Antibody Fv substitutions against a WG repeat-containing protein

The target is a WG repeat-containing protein from Erysipelotrichia.

Target sequence: MPVIVDSFNKNIYIGDKMVGYIGRNVLYINGHKFADISDDGIISYGEYEVGYVDDDNSIIIRDEEAGYIDGDGNFRFYNIKL

Starting Fv, numbered sequentially along each chain: VH: QVQLQQPGAELVKPGASVKLSCKASGYTSTRSSMHWVKQRPGRGLEWIGRILLLSDDTAYNEKFKSKATLQVDKPSSTAYMQLSSLTSEDSAVYYCARMERVNNYYYGYWGQGTTLTVSS VL: QAVVTQESALTTSPGETVTLTCRSSTGAVAGDHIANWVQEKPDHLFTGLIGGTSNRFPGVPARFSGSLIGDKAALTITGGQTEDEAIYFCALRYEKVYVFGGGTKLTVL

Computed backbone of the complex, before any changes:
């Protein structure tokens, strides 16, 4: 199964603070659509690919590890200003 | 199907530097990392760090931040770890390891390790 | 920093189920700690078993499973076999950093 399907309805955290959730192929943060995410983990702002979920389930944004998908399927970002 | 090839042994003098290699063969993903791990008898395994194979971004265990430098040469599919200012505490077996994900199937690969001996 | 603790040794018999655990000194493993499991056999032969806490790698026998049990990660061998005698390490992820446990020596008698 695609990684993003397993994260459906899971939460988005920055540190310990829950800031959003994962809809079907969409990241919602603070009540707003933040980004699209494909079934194979490509992350886009509008038409622009800005990142991906790598093979360690790390979340890579602009060539740097910005977070990871935890064991429950939640997205955990480190210090990203969303 | 991926194989990680490491030299079996390296013998070096204290104070020197060494560059350990890990060559990947077979089909490999570009969306992967190469991890490095140290093993000493009775001390278990220590994670040293990892390098993103696509962008060269690195993360290190703080203990190894001034000891190890990770690099990758994409044309040769070879990752490197340089260890500096060698002491007897650096004598260990060093492994490279990586995970690959293909259509949500995960593959974990380990090299057979390089035994580093720092002789005085 | 964080310490990852595993049973130092466990003994089982062929056909029996055994569960190895992996505990974090920082609290419950669930949530923000991904567990990976690796098997070491003589002579320094490492084989990955489980990634992402529960994802068994292809080619790994179905008797191996990964899970969260209470506040720990767990590796369960259902119907263990003599060739499963090995040392088993877990590694827990703490953001960008991974920490290995001390390893569990599994004896199959």
């Amino acid at each position: 199964m695609p990684v993003i399907v397993d994260s459906f309805n899971k939460n988005i955290y920055i540190g310990d603070k829950m800031v959003g959730y994962i809809g079907r192929n969409v990241l919602y943060i603070n009540g707003h659509k933040f980004a699209d995410i494909s079934d194979d983990g490509i992350i886009s702002y509008g038409e622009y690919e800005v990142g991906y979920v790598d093979d360690d389930n790390s979340i890579i944004i602009r060539d740097e590890e910005a977070g990871y998908i935890d064991g429950d399927g939640n997205f955990r970002f480190y210090n990203i200003k969303l | 199907q991926v194989q990680l090839q490491q030299p079996g042994a390296e013998l070096v003098k204290p104070g020197a530097s060494v560059k350990l290699s890990c060559k990947a063969s077979g089909y490999t993903s570009t969306r992967s990392s190469m991890h490095w791990v140290k093993q000493r008898p009775g001390r278990g395994l220590e994670w040293i760090g990892r390098i993103l194979l696509l962008s060269d971004d690195t993360a290190y265990n703080e203990k190894f931040k001034s000891k190890a430098t990770l690099q990758v040469d994409k044309p040769s599919s070879t990752a490197y770890m340089q260890l500096s200012s060698l002491t007897s505490e650096d004598s260990a077996v060093y492994y490279c390891a990586r995970m690959e994900r293909v259509n949500n199937y995960y593959y974990g690969y380990w090299g057979q390790g390089t035994t580093l001996t720092v002789s005085s | 920093q964080a310490v990852v603790t595993q049973e130092s040794a466990l003994t089982t018999s062929p056909g029996e189920t055994v569960t190895l655990t992996c505990r974090s000194s920082t609290g419950a493993v669930a949530g923000d700690h991904i567990a990976n499991w690796v098997q070491e056999k003589p002579d320094h032969l490492f084989t990955g078993l489980i990634g992402g806490t529960s994802n068994r790698f292809p080619g790994v026998p179905a008797r191996f499973s990964g899970s969260l049990i209470g506040d720990k990660a767990a590796l369960t061998i259902t119907g263990g076999q003599t060739e499963d005698e090995a040392i088993y390490f877990c590694a827990l992820r703490y953001e960008k950093v991974y920490v290995f446990g001390g390893g569990t020596k599994l004896t199959v008698l």

All structures and effects on binding described here are computed, not measured.

Trial 1, heavy S55G + heavy R101Y + light A30L + light D32S, leaves predicted affinity about the same. Heavy G55 loses the serine's contact with target D63. Heavy Y101 trades hydrogen bonds to the backbone of target V53 and D54 for contacts with M1 and P2. Light S32 keeps the aspartate's contacts, and light 30 stays unengaged. Gains and losses may cancel, and the starting design remains the running best.

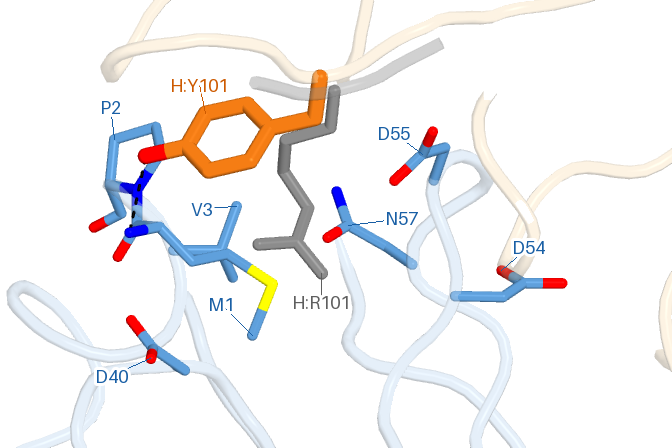
Heavy R101Y near target M1, P2 and D55, with the old side chain gray, the new one orange and target residues blue. Each close-up shows one of several predicted models, with close polar atoms joined by dashes; the description keeps to bonds found in a majority of the models.

Trial 2 makes heavy S32N + heavy L52W + heavy D57H + light G31Y, and predicted affinity decreases sharply. The variant has no reliable pose, so only the old contacts offer clues. Heavy S32, L52 and D57 lie against target D55, I60 and E64 respectively, and light G31 bonds backbone to backbone with target G71. Larger side chains may not fit these close approaches.

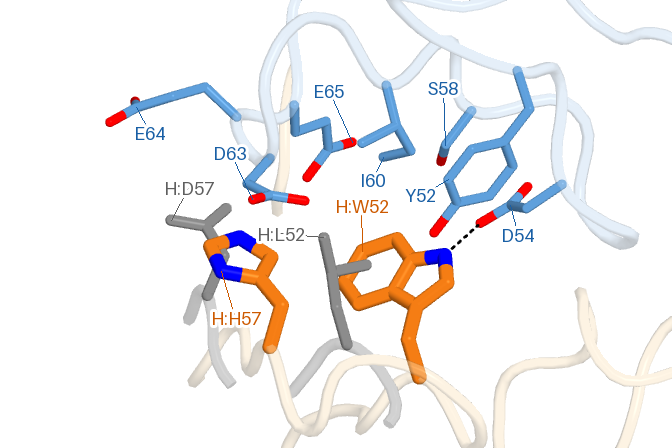
Heavy L52W + heavy D57H beside target Y52, I60 and E64.

In trial 3, heavy R31Y + heavy D57L + heavy R101D + light Y98F brings a large decrease in predicted affinity, with no dependable structure. In the running best, both arginines hydrogen bond to the target backbone around V53. Removing them and placing an aspartate by target D55 plausibly suits this acidic stretch poorly.

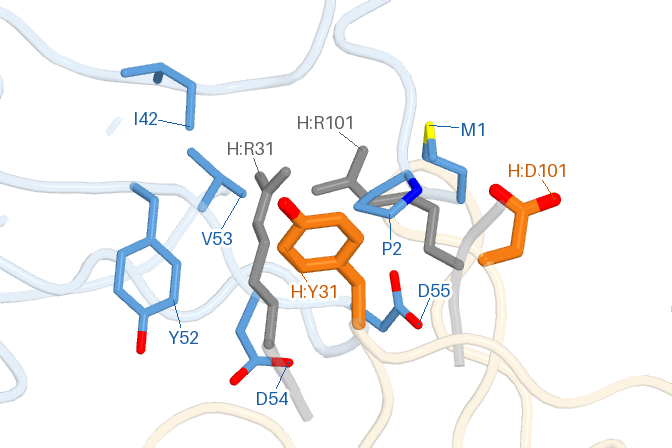
Heavy R31Y + heavy R101D with target Y52, V53, D54 and D55.

Trial 4 tries heavy R50G + heavy E100P + heavy Y106V + light I34L. Predicted affinity decreases greatly, and the binding mode is uncertain. Glycine cannot replace the salt bridge from heavy R50 to target E65, nor valine the hydrogen bond from heavy Y106 to target N57. Proline might also distort the heavy CDR3 loop.

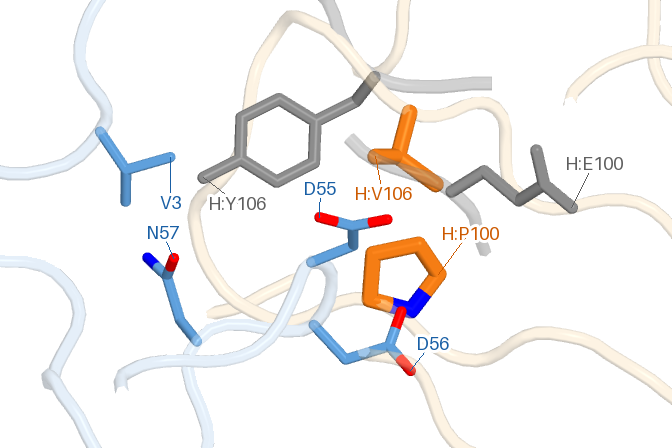
Heavy Y106V + heavy E100P near target D55, D56 and N57.

With heavy S55Y + heavy R101Y + light G31R + light R93V in trial 5, predicted affinity decreases steeply, and the Fv cannot be placed with confidence. Light R93 normally bonds to the target's D56 backbone and S58, pairs with E65 and rests against Y68, a reach valine lacks. Heavy R101Y is a less likely cause, since trial 1 tolerates it.

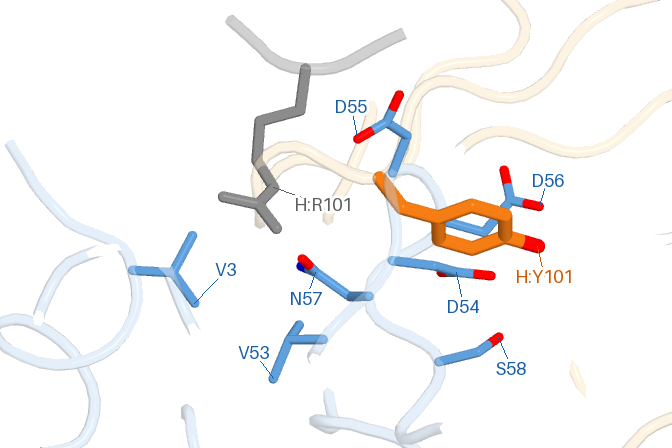
Heavy R101Y, laid onto the earlier design's pose, near target V53, D54 and D55.

Trial 6 makes heavy D57I + heavy M99P + light I34S + light K96R, and predicted affinity increases. Heavy I57 replaces a negative charge beside target E64 with packing against I60 and E64, probably relieving repulsion. Heavy P99 meets target D56 where methionine met D55. Light S34 exchanges packing on target Y68 and D70 for a hydrogen bond to the G71 backbone, while light R96 keeps the lysine's packing and adds a bond to the target's E65 backbone. Nearby, heavy R50 gains a salt bridge to target D56, though heavy S29 and S33 lose hydrogen bonds. All four substitutions enter the running best, with their separate contributions unknown.

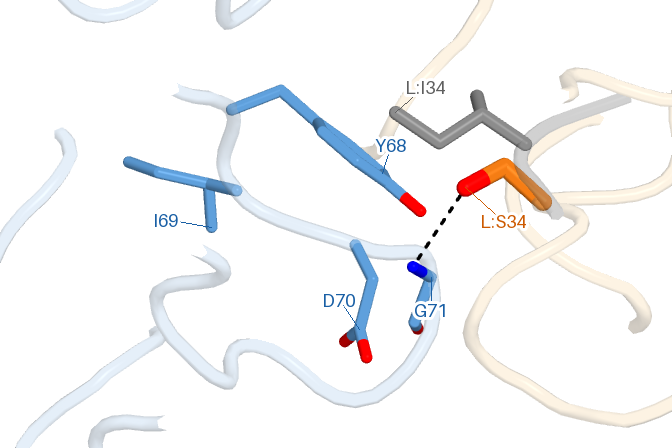
Light I34S beside target Y68, D70 and G71.

Trial 7, heavy R50H + heavy I57Y + heavy N103K + light E95F, decreases predicted affinity by a wide margin. Heavy H50 offers only a hydrogen bond to target E65, where arginine forms salt bridges with both D56 and E65. Heavy Y57 shifts from target I60 toward E65, light F95 stays on target Y78, and heavy K103 makes no lasting contact. Lost charge pairing seems the likeliest cost.

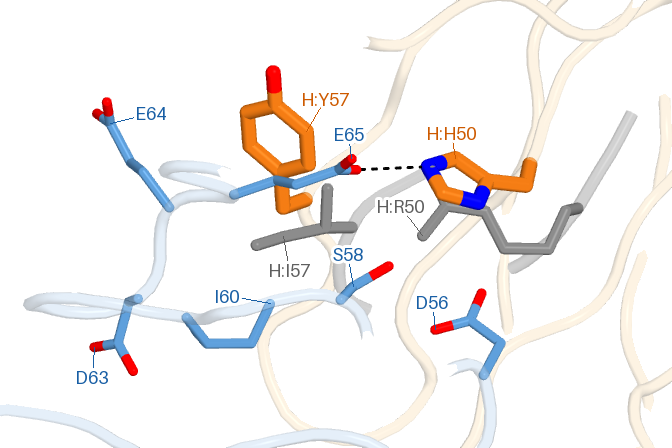
Heavy I57Y + heavy R50H with target D56, I60, E64 and E65.

For trial 8, heavy S29T + heavy P99N + light S34F + light R96Y, predicted affinity decreases sharply and no trustworthy pose emerges. Phenylalanine cannot make the side-chain bond from light S34 to target G71, and light Y96 removes a positive charge beside target E65. Either could matter, as could losing the heavy-chain proline against target D56.

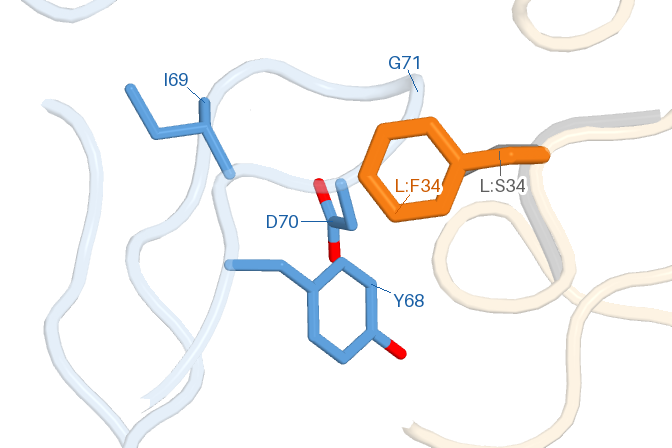
Light S34F, laid onto the earlier design's pose, near target Y68, D70 and G71.

Trial 9 introduces heavy S33W + heavy L52V + heavy L54I + heavy Y106R, giving a large decrease in predicted affinity. Heavy W33 gains a hydrogen bond to target D54, and heavy R106 a salt bridge to target D56. However, the leucines' packing on target Y52, D54 and I60 disappears, as their replacements only graze Y52. New polar contacts apparently do not make up for that lost fit.

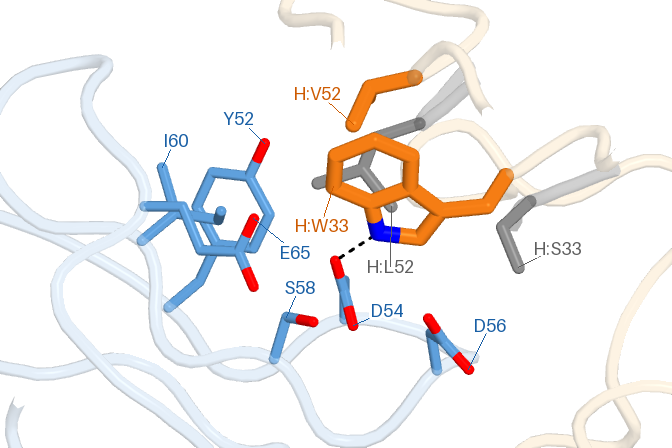
Heavy S33W + heavy L52V near target Y52, D54, D56 and I60.

Trial 10 tests heavy S32T + heavy R50A + heavy Y106M + light E95L. Predicted affinity decreases greatly, leaving the complex poorly defined. Alanine cannot supply the salt bridges from heavy R50 to target D56 and E65. Of the other replaced residues, only light E95, on target Y78, has a firm contact, so suspicion again falls on the missing arginine.

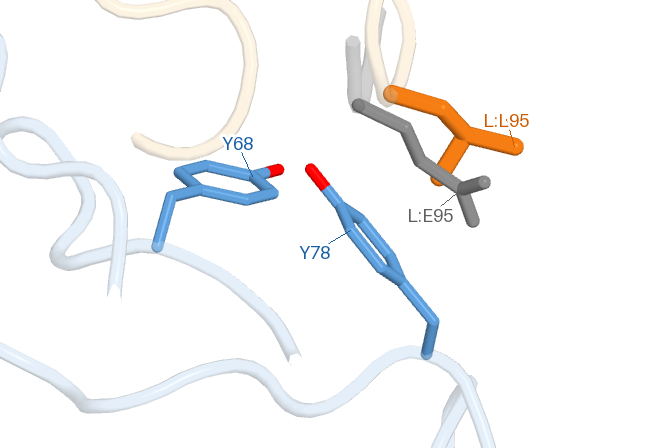
Light E95L with target Y68 and Y78.

In trial 11, heavy R31F + heavy S33Y + light G52A + light R96N decreases predicted affinity steeply. Without a credible pose, the new contacts are unknown. The old arginines, heavy R31 and light R96, bond to the target backbone at D40 and E65 while lying against Y52 and Y78. Neither replacement is likely to do both jobs.

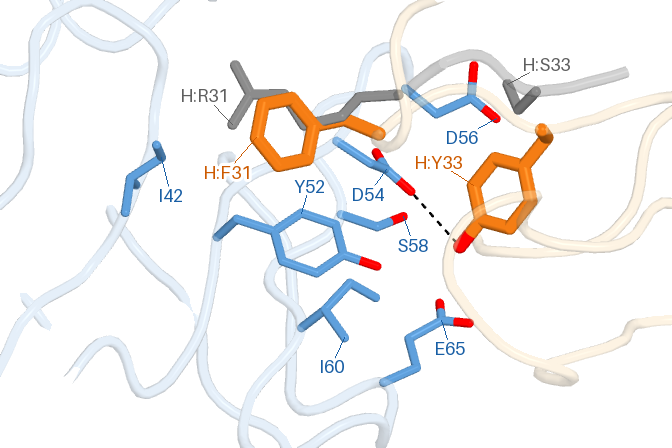
Heavy R31F + heavy S33Y beside target Y52, D54 and D56.

With heavy R101K + heavy Y105I + heavy Y106S + light D32E in trial 12, predicted affinity increases, and the set joins the running best. Heavy S106 hydrogen bonds to target D56, whereas the tyrosine has no stable contact in the preceding design. Heavy K101 packs against target D55 in place of the arginine's salt bridge, light E32 keeps the contacts with target Y68 and R76, and heavy 105 remains unengaged. The serine's bond may explain the gain, although heavy R50 loses its own bridge to target D56.

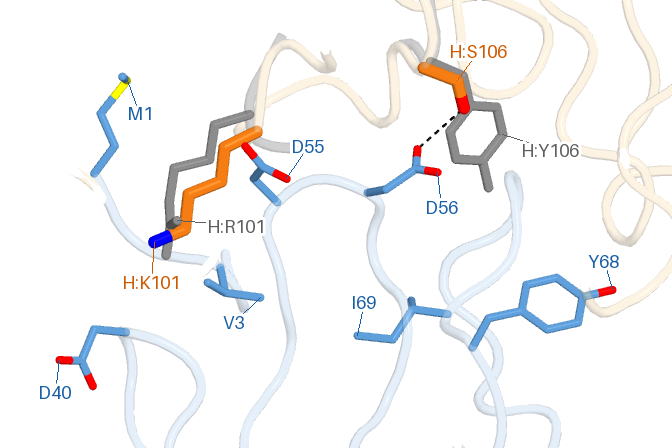
Heavy R101K + heavy Y106S near target D55 and D56.

Trial 13, heavy E100V + light E32D + light S34I + light F57A, decreases predicted affinity. Light I34 returns to packing on target Y68 and D70 and gives up the bond to G71, while heavy N104 loses its bond to the target's D70 backbone. Contacts at the other substituted positions are unchanged, which suggests that a small polar residue suits light 34 better.

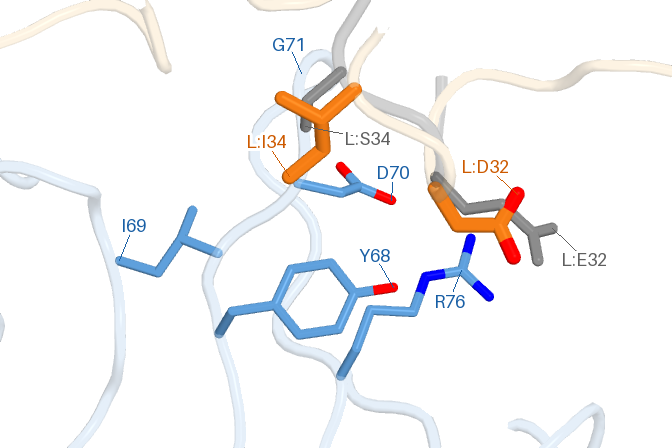
Light S34I + light E32D with target Y68, D70, G71 and R76.

Trial 14 makes heavy K101G + heavy N104T + light E32G + light R96E, and the decrease in predicted affinity is large. Heavy G101 only brushes target D55, heavy T104 loses bonds to target N57 and D70, and light G32 no longer reaches target R76. Light E96 nearly loses touch with target E65 and Y78, plausibly through repulsion between the glutamates.

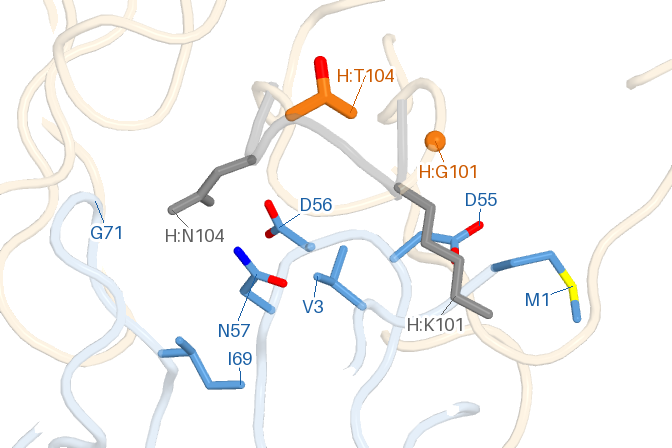
Heavy N104T + heavy K101G near target M1, D55 and N57.

Trial 15 tries heavy S33N + heavy Y107F + light A30T + light F57A. Predicted affinity increases, making this the running best. Where serine only skims the surface, the longer heavy N33 hydrogen bonds to target D54 and packs against D56. Heavy S29, R50 and L52 gain contacts with target D55, S58 and Y52 respectively, although bonds to the target backbone at D70 and G71 are lost. The other substituted residues have no steady contact, so heavy N33 is the likeliest contributor, though it is not tested alone.

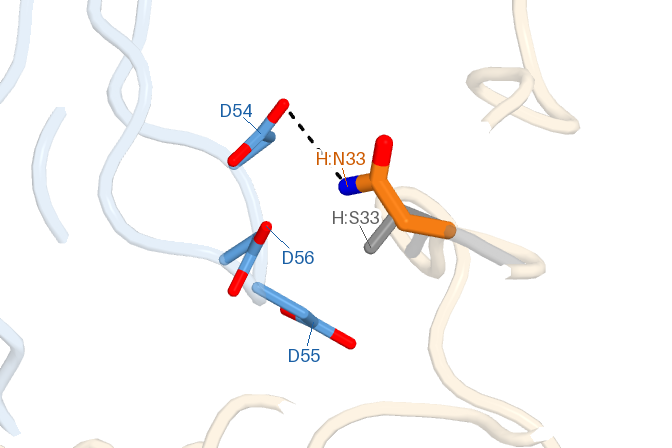
Heavy S33N beside target D54, D55 and D56.

In trial 16, heavy P99F + heavy K101N + light E32D + light R96P produces a sharp decrease in predicted affinity and no reliable structure. Phenylalanine may crowd target D55 and D56, where heavy P99 sits. The set also removes the salt bridge from heavy K101 to target D55 and the light-chain arginine lying along target E65 and Y78.

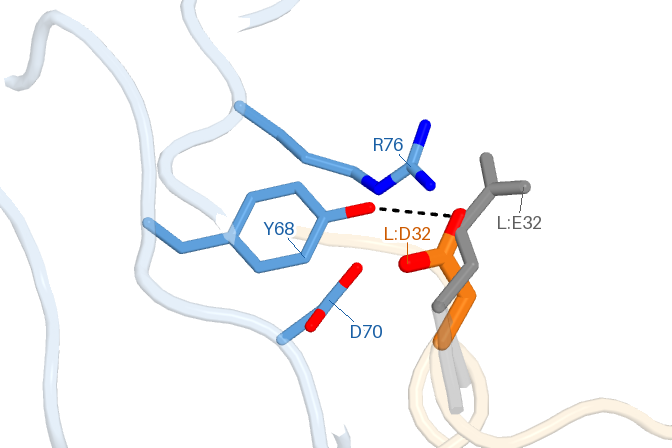
Light E32D with target Y68, D70 and R76.

Trial 17 combines heavy R31I + heavy L54F + heavy S55M + light R93A, and predicted affinity decreases greatly. The pose is unresolved, but nonpolar side chains cannot reproduce the bonds from heavy R31 to target D40 and V53, or from light R93 to target D56, S58 and E65. Losing both arginines probably matters more than the changes beside target Y52 at heavy 54 and 55.

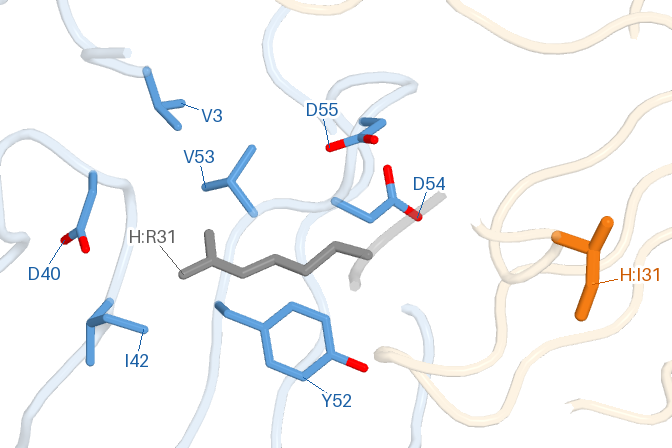
Heavy R31I, laid onto the earlier design's pose, near target D40, Y52 and V53.

Trial 18, heavy N33S + heavy S106Y + light E32D + light R96K, decreases predicted affinity. Each substitution restores a starting residue. Heavy Y106 touches target D56 without the serine's hydrogen bond, and light K96 loses the bond to the target's E65 backbone. Light D32 keeps the salt bridge to target R76 but lies near the like charge of D70 instead of D16. Heavy S33 bonds to target D54 and D55 here, so its own contacts do not explain the decrease.

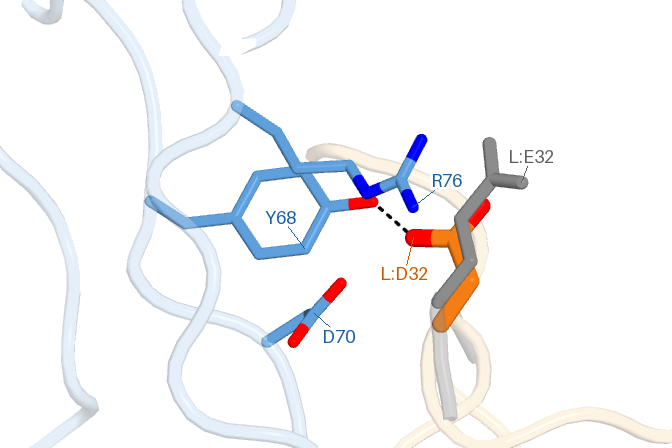
Light E32D beside target Y68, D70 and R76.

The overall best is the design from trial 15, with a confidently modelled interface and predicted affinity far above the start. It carries heavy S33N + D57I + M99P + R101K + Y105I + Y106S + Y107F and light A30T + D32E + I34S + F57A + K96R.

Final sequence: VH: QVQLQQPGAELVKPGASVKLSCKASGYTSTRSNMHWVKQRPGRGLEWIGRILLLSDITAYNEKFKSKATLQVDKPSSTAYMQLSSLTSEDSAVYYCARPEKVNNISFGYWGQGTTLTVSS VL: QAVVTQESALTTSPGETVTLTCRSSTGAVTGEHSANWVQEKPDHLFTGLIGGTSNRAPGVPARFSGSLIGDKAALTITGGQTEDEAIYFCALRYERVYVFGGGTKLTVL

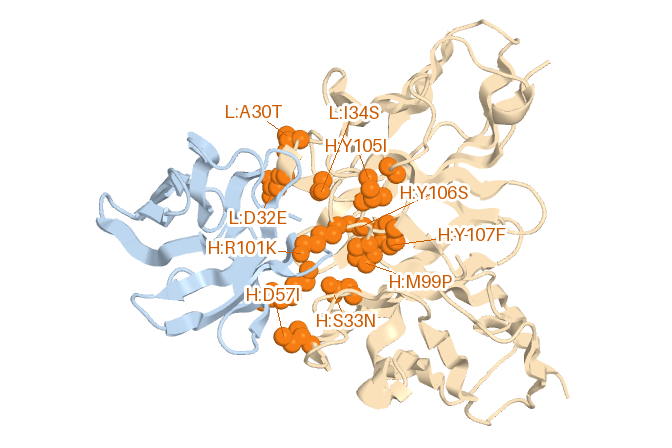
The whole final complex, with the target pale blue, the binder pale orange and side chains that differ from the start as orange spheres.

Against this acidic surface, the predictions favor arginine at heavy 31, heavy 50, light 93 and light 96, where it can reach the target's E65 carboxylate or backbone oxygens and often lie against a tyrosine. Around target D54 to N57, they favor compact hydrogen-bonding side chains at heavy N33, N104 and S106, alongside heavy P99 and K101. Aliphatic heavy L52, L54 and I57 cover target Y52 and I60. At the other edge, light G31 and a small light S34 sit by target G71, and light E32 pairs with target R76.

The predictions disfavor removing those arginines, putting acidic residues beside target D55, E64 or E65, and giving up leucine packing for extra polar contacts. Sets with large aromatics at heavy 33, 52 or 99, or at light 31 or 34, also fare poorly. Because substitutions always come in groups, each preference at a single position remains an inference.